# Tuning an antibody against a DUF1059 protein

A methionine in one of the target's helices offers the starting antibody two kinds of handhold: a greasy side chain for packing and a backbone for hydrogen bonding. Nearby are other nonpolar residues and several arginines and lysines. The target is a DUF1059 domain-containing protein from Chloroflexota, and the binder is an antibody Fv, a pair of heavy and light variable domains.

Target sequence: MLIRYSCKDMGLTCQFFVKGVTLEEVTKMAFDHVMEKHQDQFNNIQTEAEIERMQQALARSTRVVPG

Starting design: VH: EVQLVESGGGLVQPGGSLRLSCAASGFTLSDYKMNWVRQAPGKGLEWVGEIFDNGFFETTHYAESVKGRFTISRDDSKNSLYLQMNSLKTEDTAVYYCARDGWIYDLETGEVINENPWGQGTTVTVSS VL: DIVMTQTPLSLSVTPGQPASISCKSSQSLVSDDGITYLNWVLQKPGQSPQRLIYEASNRDSGVPDRFSGSGSGTDFTLKISRVEAEDVGVYYCMQDRDGWTFGQGTKLEIK

The two are predicted to dock like this:
């Protein structure tokens, strides 16, 4: 079983998704993508509180999928 | 216990307006994508629209048949979902349900939750 | 727009006999992300809809194992191995890949 993040589940029109073994791995890859491609839809995310809030939102945009 | 209870249905004339409510209990409504679905008398289920807030911005999407006339909103302090219906037509006569989209990762327990609760519906009749 | 087509639209079944309902989508519901965006929903007489099957083949909690879903791509099937009186109602397939779209429904009756 793998964990999949998708931008669609985040409410974005982007087709990006990523799969990984752990939630931490997947949310890190999703964070890098969102900050690279979707900065205009999120205010500057710089503080620890803002980073944590984003990581929680990304984790909620995941599902368990077949490996 | 997770529950959804719709209210606000009634009889209204064509061209009128009506506001439906969906009160949620047993979960935090703002954590989930929420849907409105309707069913005309003797007909099948028809999706009306959805609302989701990812913690940074809110998105809404609507079926073409209601776009521009219906607006989905929520009030997090009341844990409630709303459907504002304007410019009502006789074809809007239906039972209206709210339903929760099922997927969420529960950050506290580390469990994935996939449940799809529906309310019992509220009846809207648009008639002269 | 994703169109969902069910066959048959009506079934009359003797108790204890099997039933099978077909659902076809106008676009693939199987995604490279590992999700199959197909659900089965039952509406019993006088009740709200309830989901029976998600991701084509997974039963929701409390759904009897006589219900099974299968299929891939654009073709999906719901089977009831032995129909019981409590199974009467209207069965809908539903896609959740892009908004929600329901099939026309299949009314299951006991004869």
């Amino acid at each position: 079983m793998l964990i999949r993040y998708s931008c669609k589940d985040m409410g974005l029109t982007c087709q990006f998704f990523v799969k990984g073994v752990t939630l931490e791995e997947v949310t890190k890859m999703a964070f890098d993508h969102v900050m690279e491609k979707h900065q205009d839809q999120f205010n500057n995310i710089q503080t620890e509180a803002e980073i944590e809030r984003m990581q929680q939102a990304l984790a909620r945009s995941t599902r368990v999928v077949p490996g | 216990e997770v529950q959804l209870v719709e209210s606000g249905g009634g009889l209204v004339q064509p061209g009128g307006s009506l506001r439906l409510s969906c009160a949620a209990s047993g979960f935090t409504l703002s954590d989930y994508k929420m849907n409105w679905v309707r069913q005309a008398p003797g007909k099948g289920l028809e999706w009306v629209g959805e609302i989701f807030d990812n913690g940074f911005f809110e998105t809404t999407h609507y079926a073409e048949s209601v776009k521009g006339r219906f607006t989905i909103s929520r009030d997090d302090s009341k844990n409630s979902l709303y459907l504002q219906m304007n410019s009502l037509k006789t074809e809007d006569t239906a039972v209206y349900y709210c339903a929760r989209d099922g997927w969420i990762y529960d950050l506290e327990t580390g469990e994935v939750i996939n449940e799809n609760p529906w309310g019992q519906g509220t009846t809207v009749t648009v008639s002269s | 727009d994703i169109v969902m087509t069910q066959t048959p639209l009506s079934l009359s079944v003797t108790p204890g006999q099997p039933a099978s309902i077909s659902c076809k989508s106008s676009q693939s519901l199987v995604s490279d992300d590992g999700i199959t965006y197909l659900n089965w929903v039952l509406q019993k007489p006088g009740q709200s809809p309830q989901r029976l099957i998600y991701e084509a083949s997974n039963r929701d909690s409390g759904v009897p194992d006589r219900f099974s879903g299968s299929g891939s791509g654009t073709d999906f099937t719901l089977k009831i191995s032995r129909v019981e009186a409590e199974d009467v109602g209207v069965y809908y397939c539903m896609q959740d890949r892009d908004g929600w779209t329901f099939g026309q429904g299949t009314k299951l009756e006991i004869k």

All structures and outcomes here are computed predictions, untested by experiment. Numbering runs sequentially along each chain and follows no antibody scheme. Each variant is built on, and compared with, the current lead, initially the starting design.

## Heavy Asp31Asn and heavy Ile104Glu

Asparagine at heavy 31 in CDR-H1, with glutamate at heavy 104 in CDR-H3, is predicted to be roughly neutral. Heavy Asp31 forms a salt bridge with target Arg60, whereas the uncharged asparagine simply rests against it. Heavy Ile104 grazes the same arginine, and the glutamate finds no steady partner. The salt bridge may therefore be dispensable. The starting design remains the current lead.

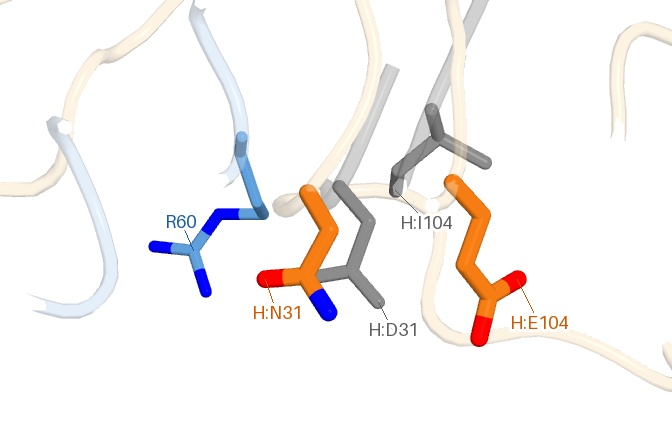
Heavy Asp31Asn and Ile104Glu beside target Arg60, with old side chains gray, new ones orange and target residues blue. These views use one predicted model apiece and draw its polar contacts as dashes; the description keeps to bonds found in a majority of the models.

## Heavy Asp31Leu and light Arg97Tyr

With leucine at heavy 31 and tyrosine at light 97 in CDR-L3, the modelled interface improves. The leucine gives up the salt bridge and only brushes target Arg60. The tyrosine keeps a backbone hydrogen bond to target Lys8 and adds packing against it. An aromatic ring plausibly suits a lysine better than another positive charge does, though the swaps' effects cannot be separated. Both carry forward.

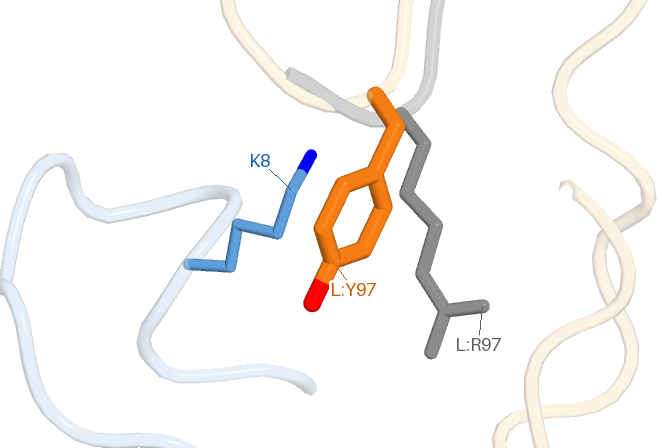
Light Arg97Tyr beside target Lys8.

## Heavy Gly55Asn, light Gly34Asp and light Tyr37Pro

This variant, with one swap in CDR-H2 and two in CDR-L1, underperforms badly in silico and is dropped. Heavy Asn55 adds hydrogen bonds with target Arg53, and light Asp34 forms a salt bridge with target Lys19. However, the proline loses the tyrosine's faint contacts, and packing on target Met10, Phe17 and Gln41 is reduced elsewhere. Removing glycines and introducing proline restricts the backbone, which may distort the loops.

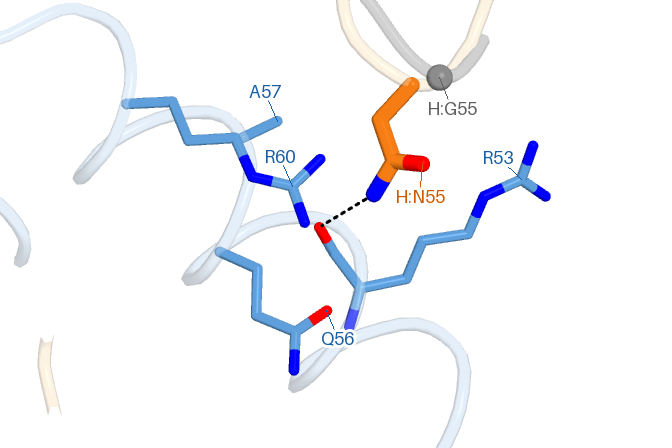
Heavy Gly55Asn with target Arg53, Gln56, Ala57 and Arg60.

## Light Asp32Ile and light Ile35Phe

Placing isoleucine and phenylalanine in CDR-L1 is predicted to be deleterious, so neither stays. Light Ile32 still lies against target Phe17, while the backbone hydrogen bond to target Lys19 passes to light Asp33. Light Phe35 covers target Arg63 and Val65 as isoleucine does. Such similar contacts leave the decline unexplained.

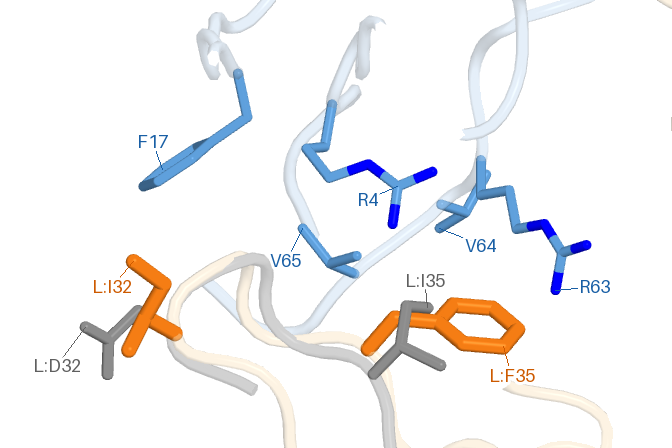
Light Ile35Phe and Asp32Ile with target Arg4, Phe17, Arg63, Val64 and Val65.

## Heavy Ile104Leu, light Asp32Gly and light Ala56Gly

These three swaps leave performance in silico about level, and the current lead stands. Heavy Leu104 loses the isoleucine's packing on target Arg60, and light 56, in CDR-L2, has no steady contact before or after. Light Gly32 gives up target Phe17 but retains the hydrogen bond to target Lys19, which needs only backbone atoms from the antibody.

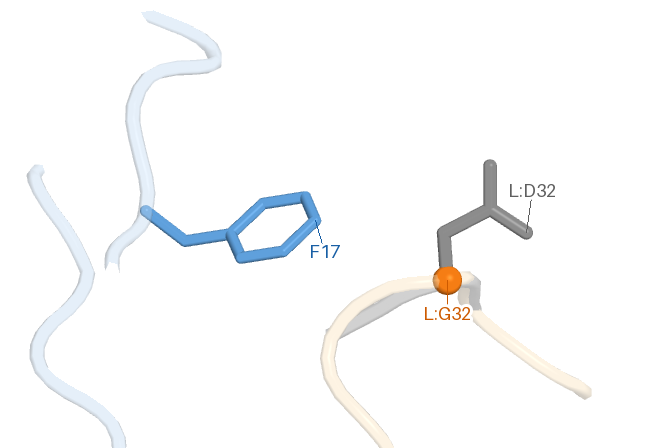
Light Asp32Gly beside target Phe17.

## Heavy Asn54Tyr and light Gly34Asp

With tyrosine at heavy 54 in CDR-H2 and aspartate at light 34, the modelled interface deteriorates sharply. The tyrosine preserves the asparagine's contacts with target Met10 and adds a hydrogen bond to the target Gly11 backbone. The aspartate again pairs with target Lys19. Meanwhile, light Asp32 loses its bond to that lysine and heavy Phe57 leaves target Leu12, suggesting that the larger side chains disturb their neighbors. Both are discarded.

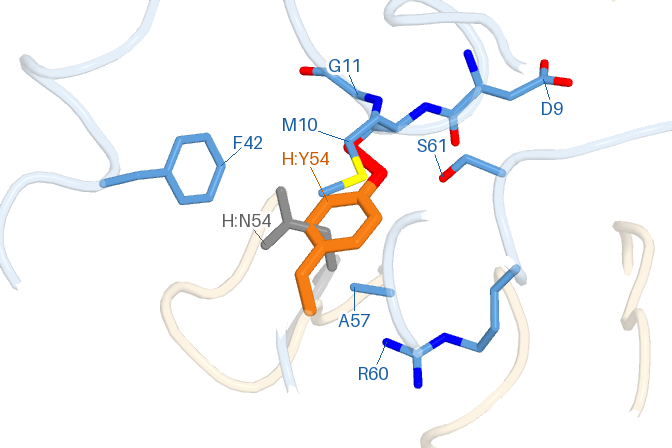
Heavy Asn54Tyr among target residues including Met10, Gly11 and Phe42.

## Heavy Tyr105Val and light Tyr97Leu

Replacing a tyrosine in each CDR3 loop with a smaller aliphatic residue underperforms in silico. Heavy Tyr105 sits against target Leu23, which valine hardly reaches. Light Leu97 keeps the backbone bond to target Lys8 but loses the packing. Either ring's reach could matter, and both tyrosines stay.

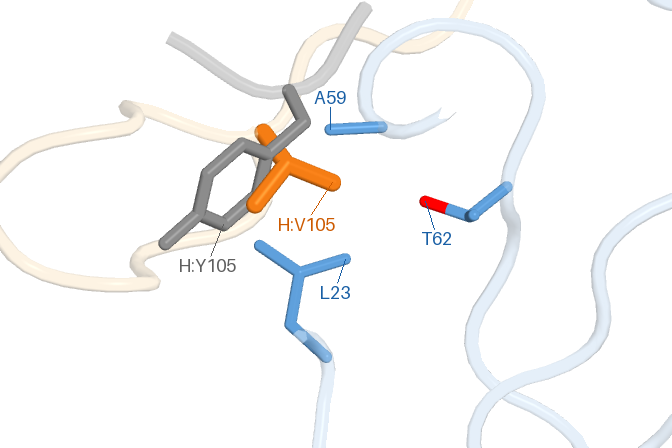
Heavy Tyr105Val with target Leu23, Ala59 and Thr62.

## Heavy Leu31Asp, light Asp33Val and light Glu55Gln

Restoring one heavy-chain acid while removing two from the light chain is predicted to be strongly deleterious, and the variant is dropped. In the current lead, light Asp33 forms a salt bridge with target Arg4, as light Glu55 does with target Arg63. Valine and glutamine cannot supply those charges. That is a plausible cause, but the variant's placement is too uncertain to read new contacts.

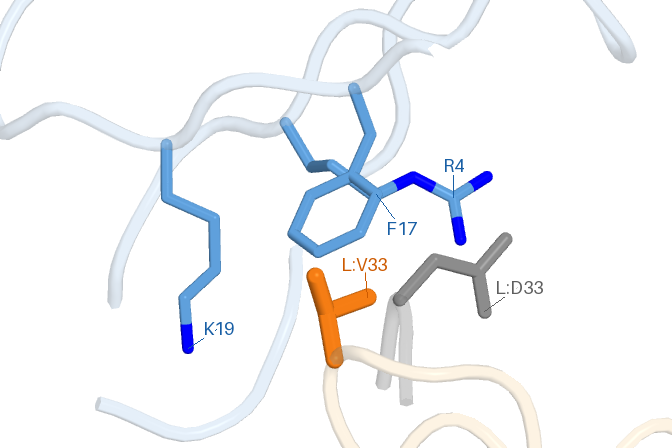
Light Asp33Val with target Arg4, Phe17 and Lys19.

## Heavy Phe52Val and light Gly34Lys

Valine at heavy 52 in CDR-H2, paired with lysine at light 34, underperforms by a wide margin in silico. The phenylalanine's packing on target Met10 disappears, and valine merely skims target Asp9 and Gly11. Light Lys34 brings a positive charge near target Lys19. Lost nonpolar contact and repulsion may both contribute, and neither swap is kept.

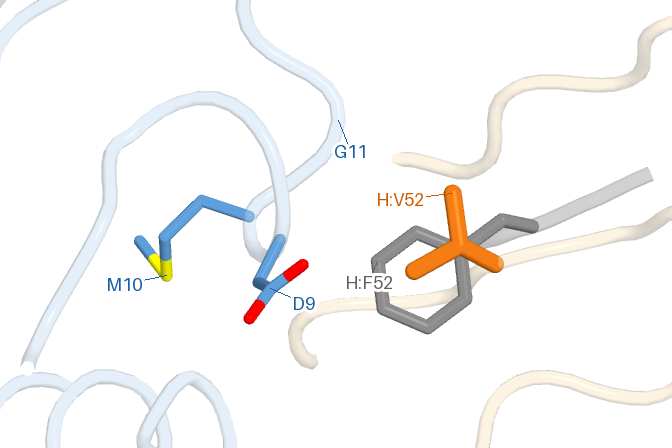
Heavy Phe52Val with target Asp9, Met10 and Gly11.

## Light Asp32Tyr and light Tyr97Arg

When light 32 becomes tyrosine and light 97 returns to arginine, the modelled interface deteriorates. Light Tyr32 touches target Gln15 as well as Phe17, but lacks the backbone bond to target Lys19. Light Arg97 loses the packing on target Lys8, consistent with a preference for tyrosine there. The current lead is unchanged.

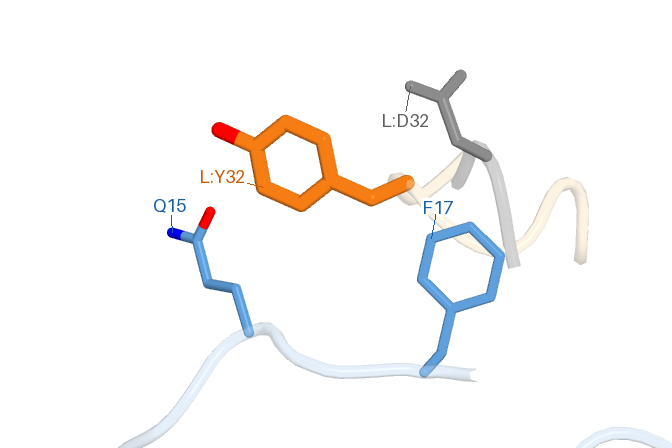
Light Asp32Tyr with target Gln15 and Phe17.

## Heavy Phe56Arg and light Asp33Ile

Arginine at heavy 56 in CDR-H2, with isoleucine at light 33, is predicted to be highly deleterious and is not retained. No reliable arrangement of the complex emerges, so only the old contacts offer clues. Heavy Phe56 nestles against target Phe42, Ile45, Arg53 and Met54, a largely nonpolar patch that probably disfavors a charge. The isoleucine also cannot replace the salt bridge to target Arg4.

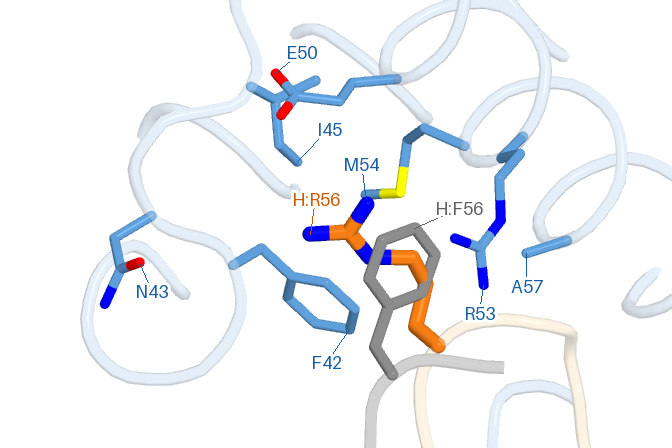
Heavy Phe56Arg among target residues including Phe42, Ile45, Arg53 and Met54.

## Heavy Phe56Glu and light Tyr97Asp

Exchanging these two aromatic residues for acids underperforms in silico. Heavy Glu56 still touches target Phe42 and Ile45 and hydrogen-bonds to target Asn44, but loses target Arg53 and Met54. Light Asp97 trades packing on target Lys8 for a salt bridge. The new polar contacts apparently fail to repay the lost packing, so both rings remain.

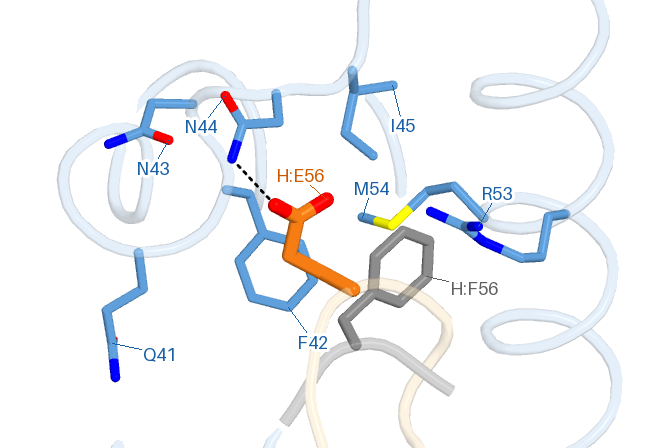
Heavy Phe56Glu among target residues including Phe42, Asn44, Ile45, Arg53 and Met54.

## Heavy Val112Trp and light Asp32Gly

Tryptophan at heavy 112 in CDR-H3, with glycine at light 32, outperforms the current lead in silico. Valine scarcely reaches target Val64, whereas tryptophan spreads across target Ile3, Arg63 and Val64 and hydrogen-bonds with target Thr62, including its backbone. Light Gly32 again sheds target Phe17 while keeping the bond to target Lys19. Since the glycine also appears in a neutral variant, tryptophan seems the likelier contributor, though it is not tested alone. Both carry forward.

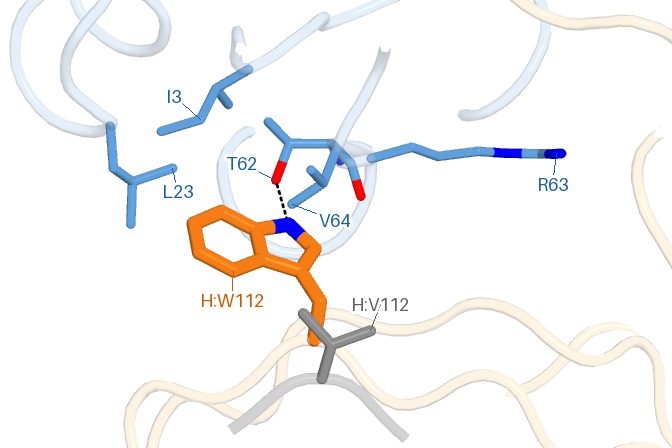
Heavy Val112Trp with target Ile3, Leu23, Thr62, Arg63 and Val64.

## Heavy Leu31Asp and heavy Trp112Val

Returning heavy 31 and 112 to their starting residues is predicted to be deleterious. All of the tryptophan's contacts vanish. Heavy Leu31 now packs against target Arg60, but the aspartate only grazes it, without restoring the original salt bridge. This fits a useful role for the large ring, although the leucine may matter too. The current lead keeps both.

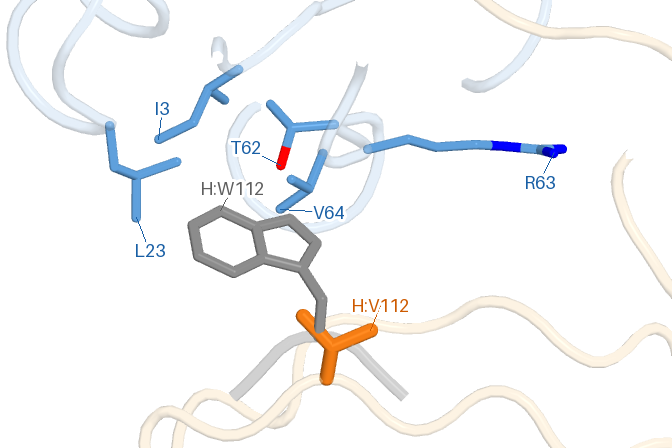
Heavy Trp112Val with target Ile3, Leu23, Thr62, Arg63 and Val64.

## Heavy Ser30Gly, heavy Gly102Pro and heavy Ile104Leu

Together, these swaps in CDR-H1 and CDR-H3 are predicted to be beneficial, and all three join the current lead. Heavy 30 and 102 have no steady target contact before or after, and leucine meets target Arg60 as isoleucine does. The gains lie elsewhere: heavy Tyr105 forms a backbone-to-backbone hydrogen bond with target Arg60, light Ile35 reaches target Arg4, and light Glu55 regains its salt bridge with target Arg63. Proline may steady the loop, but no single swap can be credited.

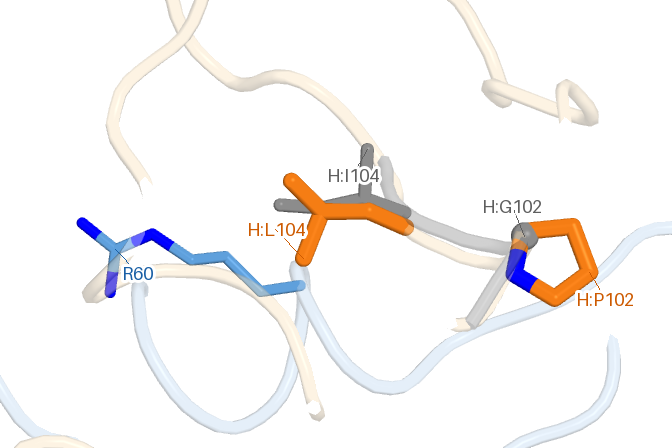
Heavy Ile104Leu and Gly102Pro with target Arg60.

## Heavy Asn54Glu and heavy Gly55Tyr

With glutamate and tyrosine side by side in CDR-H2, the modelled interface deteriorates. Heavy Glu54 loses both the hydrogen bond and the packing at target Met10. Heavy Tyr55 gains contact with target Arg53, Met54 and Ala57, but seems to displace its neighbors: heavy Phe56 leaves target Ile45 and Arg53, and heavy Phe57 leaves target Leu12. The pair is set aside.

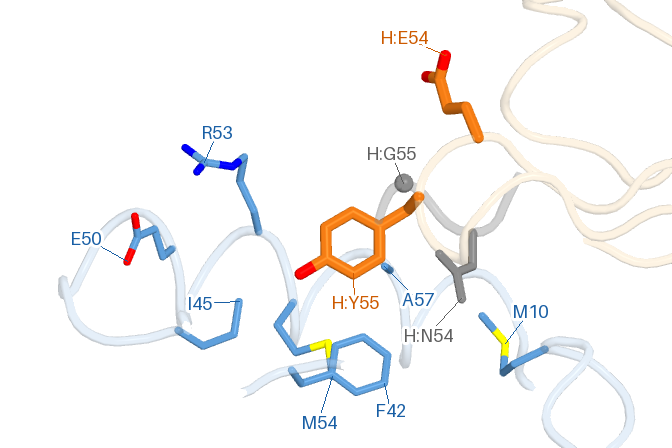
Heavy Gly55Tyr and Asn54Glu among target residues including Met10, Ile45, Arg53, Met54 and Ala57.

## Heavy Tyr105Ile, light Gly34Phe and light Ile35Glu

This combination across CDR-H3 and CDR-L1 underperforms severely in silico and is dropped. The antibody shifts on the target. Heavy Ile105 meets target Ile3 and Val64, abandoning the tyrosine's contacts with target Leu23, Ala59 and Arg60. Light Glu35 exchanges packing on target Arg4 and Arg63 for a salt bridge with target Lys19, which light Phe34 only brushes. With so much rearranged, the cause cannot be pinned to one swap.

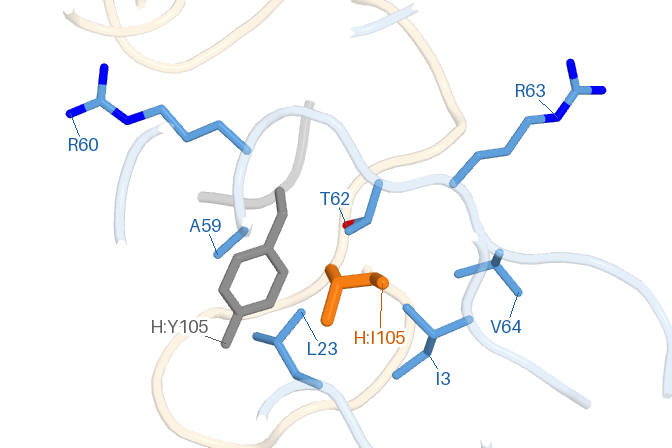
Heavy Tyr105Ile among target residues including Ile3, Leu23, Ala59, Arg60 and Val64.

## The resulting design

The best design is the variant that introduces heavy Ser30Gly, Gly102Pro and Ile104Leu. It inherits heavy Asp31Leu and Val112Trp, along with light Asp32Gly and Arg97Tyr. It far outperforms the starting design in silico, and its interface is predicted with confidence.

Final design: VH: EVQLVESGGGLVQPGGSLRLSCAASGFTLGLYKMNWVRQAPGKGLEWVGEIFDNGFFETTHYAESVKGRFTISRDDSKNSLYLQMNSLKTEDTAVYYCARDPWLYDLETGEWINENPWGQGTTVTVSS VL: DIVMTQTPLSLSVTPGQPASISCKSSQSLVSGDGITYLNWVLQKPGQSPQRLIYEASNRDSGVPDRFSGSGSGTDFTLKISRVEAEDVGVYYCMQDYDGWTFGQGTKLEIK

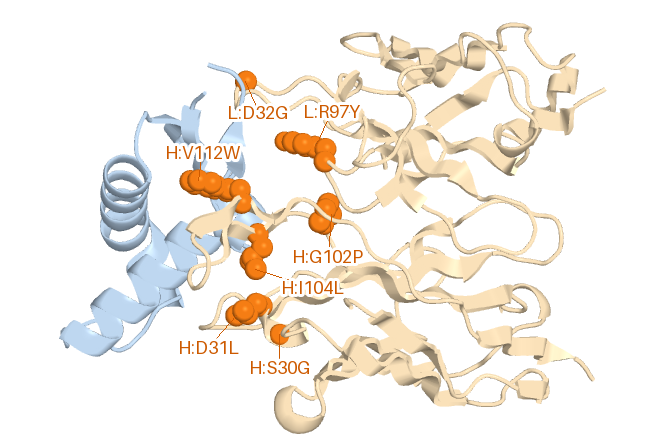
The whole final complex, with the target pale blue, the binder pale orange and side chains that differ from the start as orange spheres.

## What this target wants from a binder

The predictions favor broad aromatic packing supported by a few well-placed polar contacts. Because the swaps come in groups, preferences at individual positions are inferences.

In CDR-H2, they favor heavy Phe52 and Asn54 at target Met10, a small glycine at heavy 55, and heavy Phe56 and Phe57 around target Phe42. In CDR-H3, heavy Trp103, Tyr105 and Trp112 cover the target stretch from Ala59 to Val64, with heavy Pro102 possibly supporting the loop. Leucines at heavy 31, 104 and 107 surround target Arg60, showing that an arginine can serve as a packing surface.

On the light chain, the predictions favor acids at 33 and 55 facing target Arg4 and Arg63, nonpolar Ile35 against both arginines, and an aromatic Tyr97 at target Lys8. Light 32 tolerates glycine.

They argue against shrinking the contacting aromatics or replacing them with charges, removing those two acids, and crowding heavy 54 and 55. Every variant that replaces light Gly34 also fares far worse, though always alongside other swaps. Above all, a positively charged site does not reward acids everywhere: here, new salt bridges repeatedly accompany poorer predictions when existing packing is lost.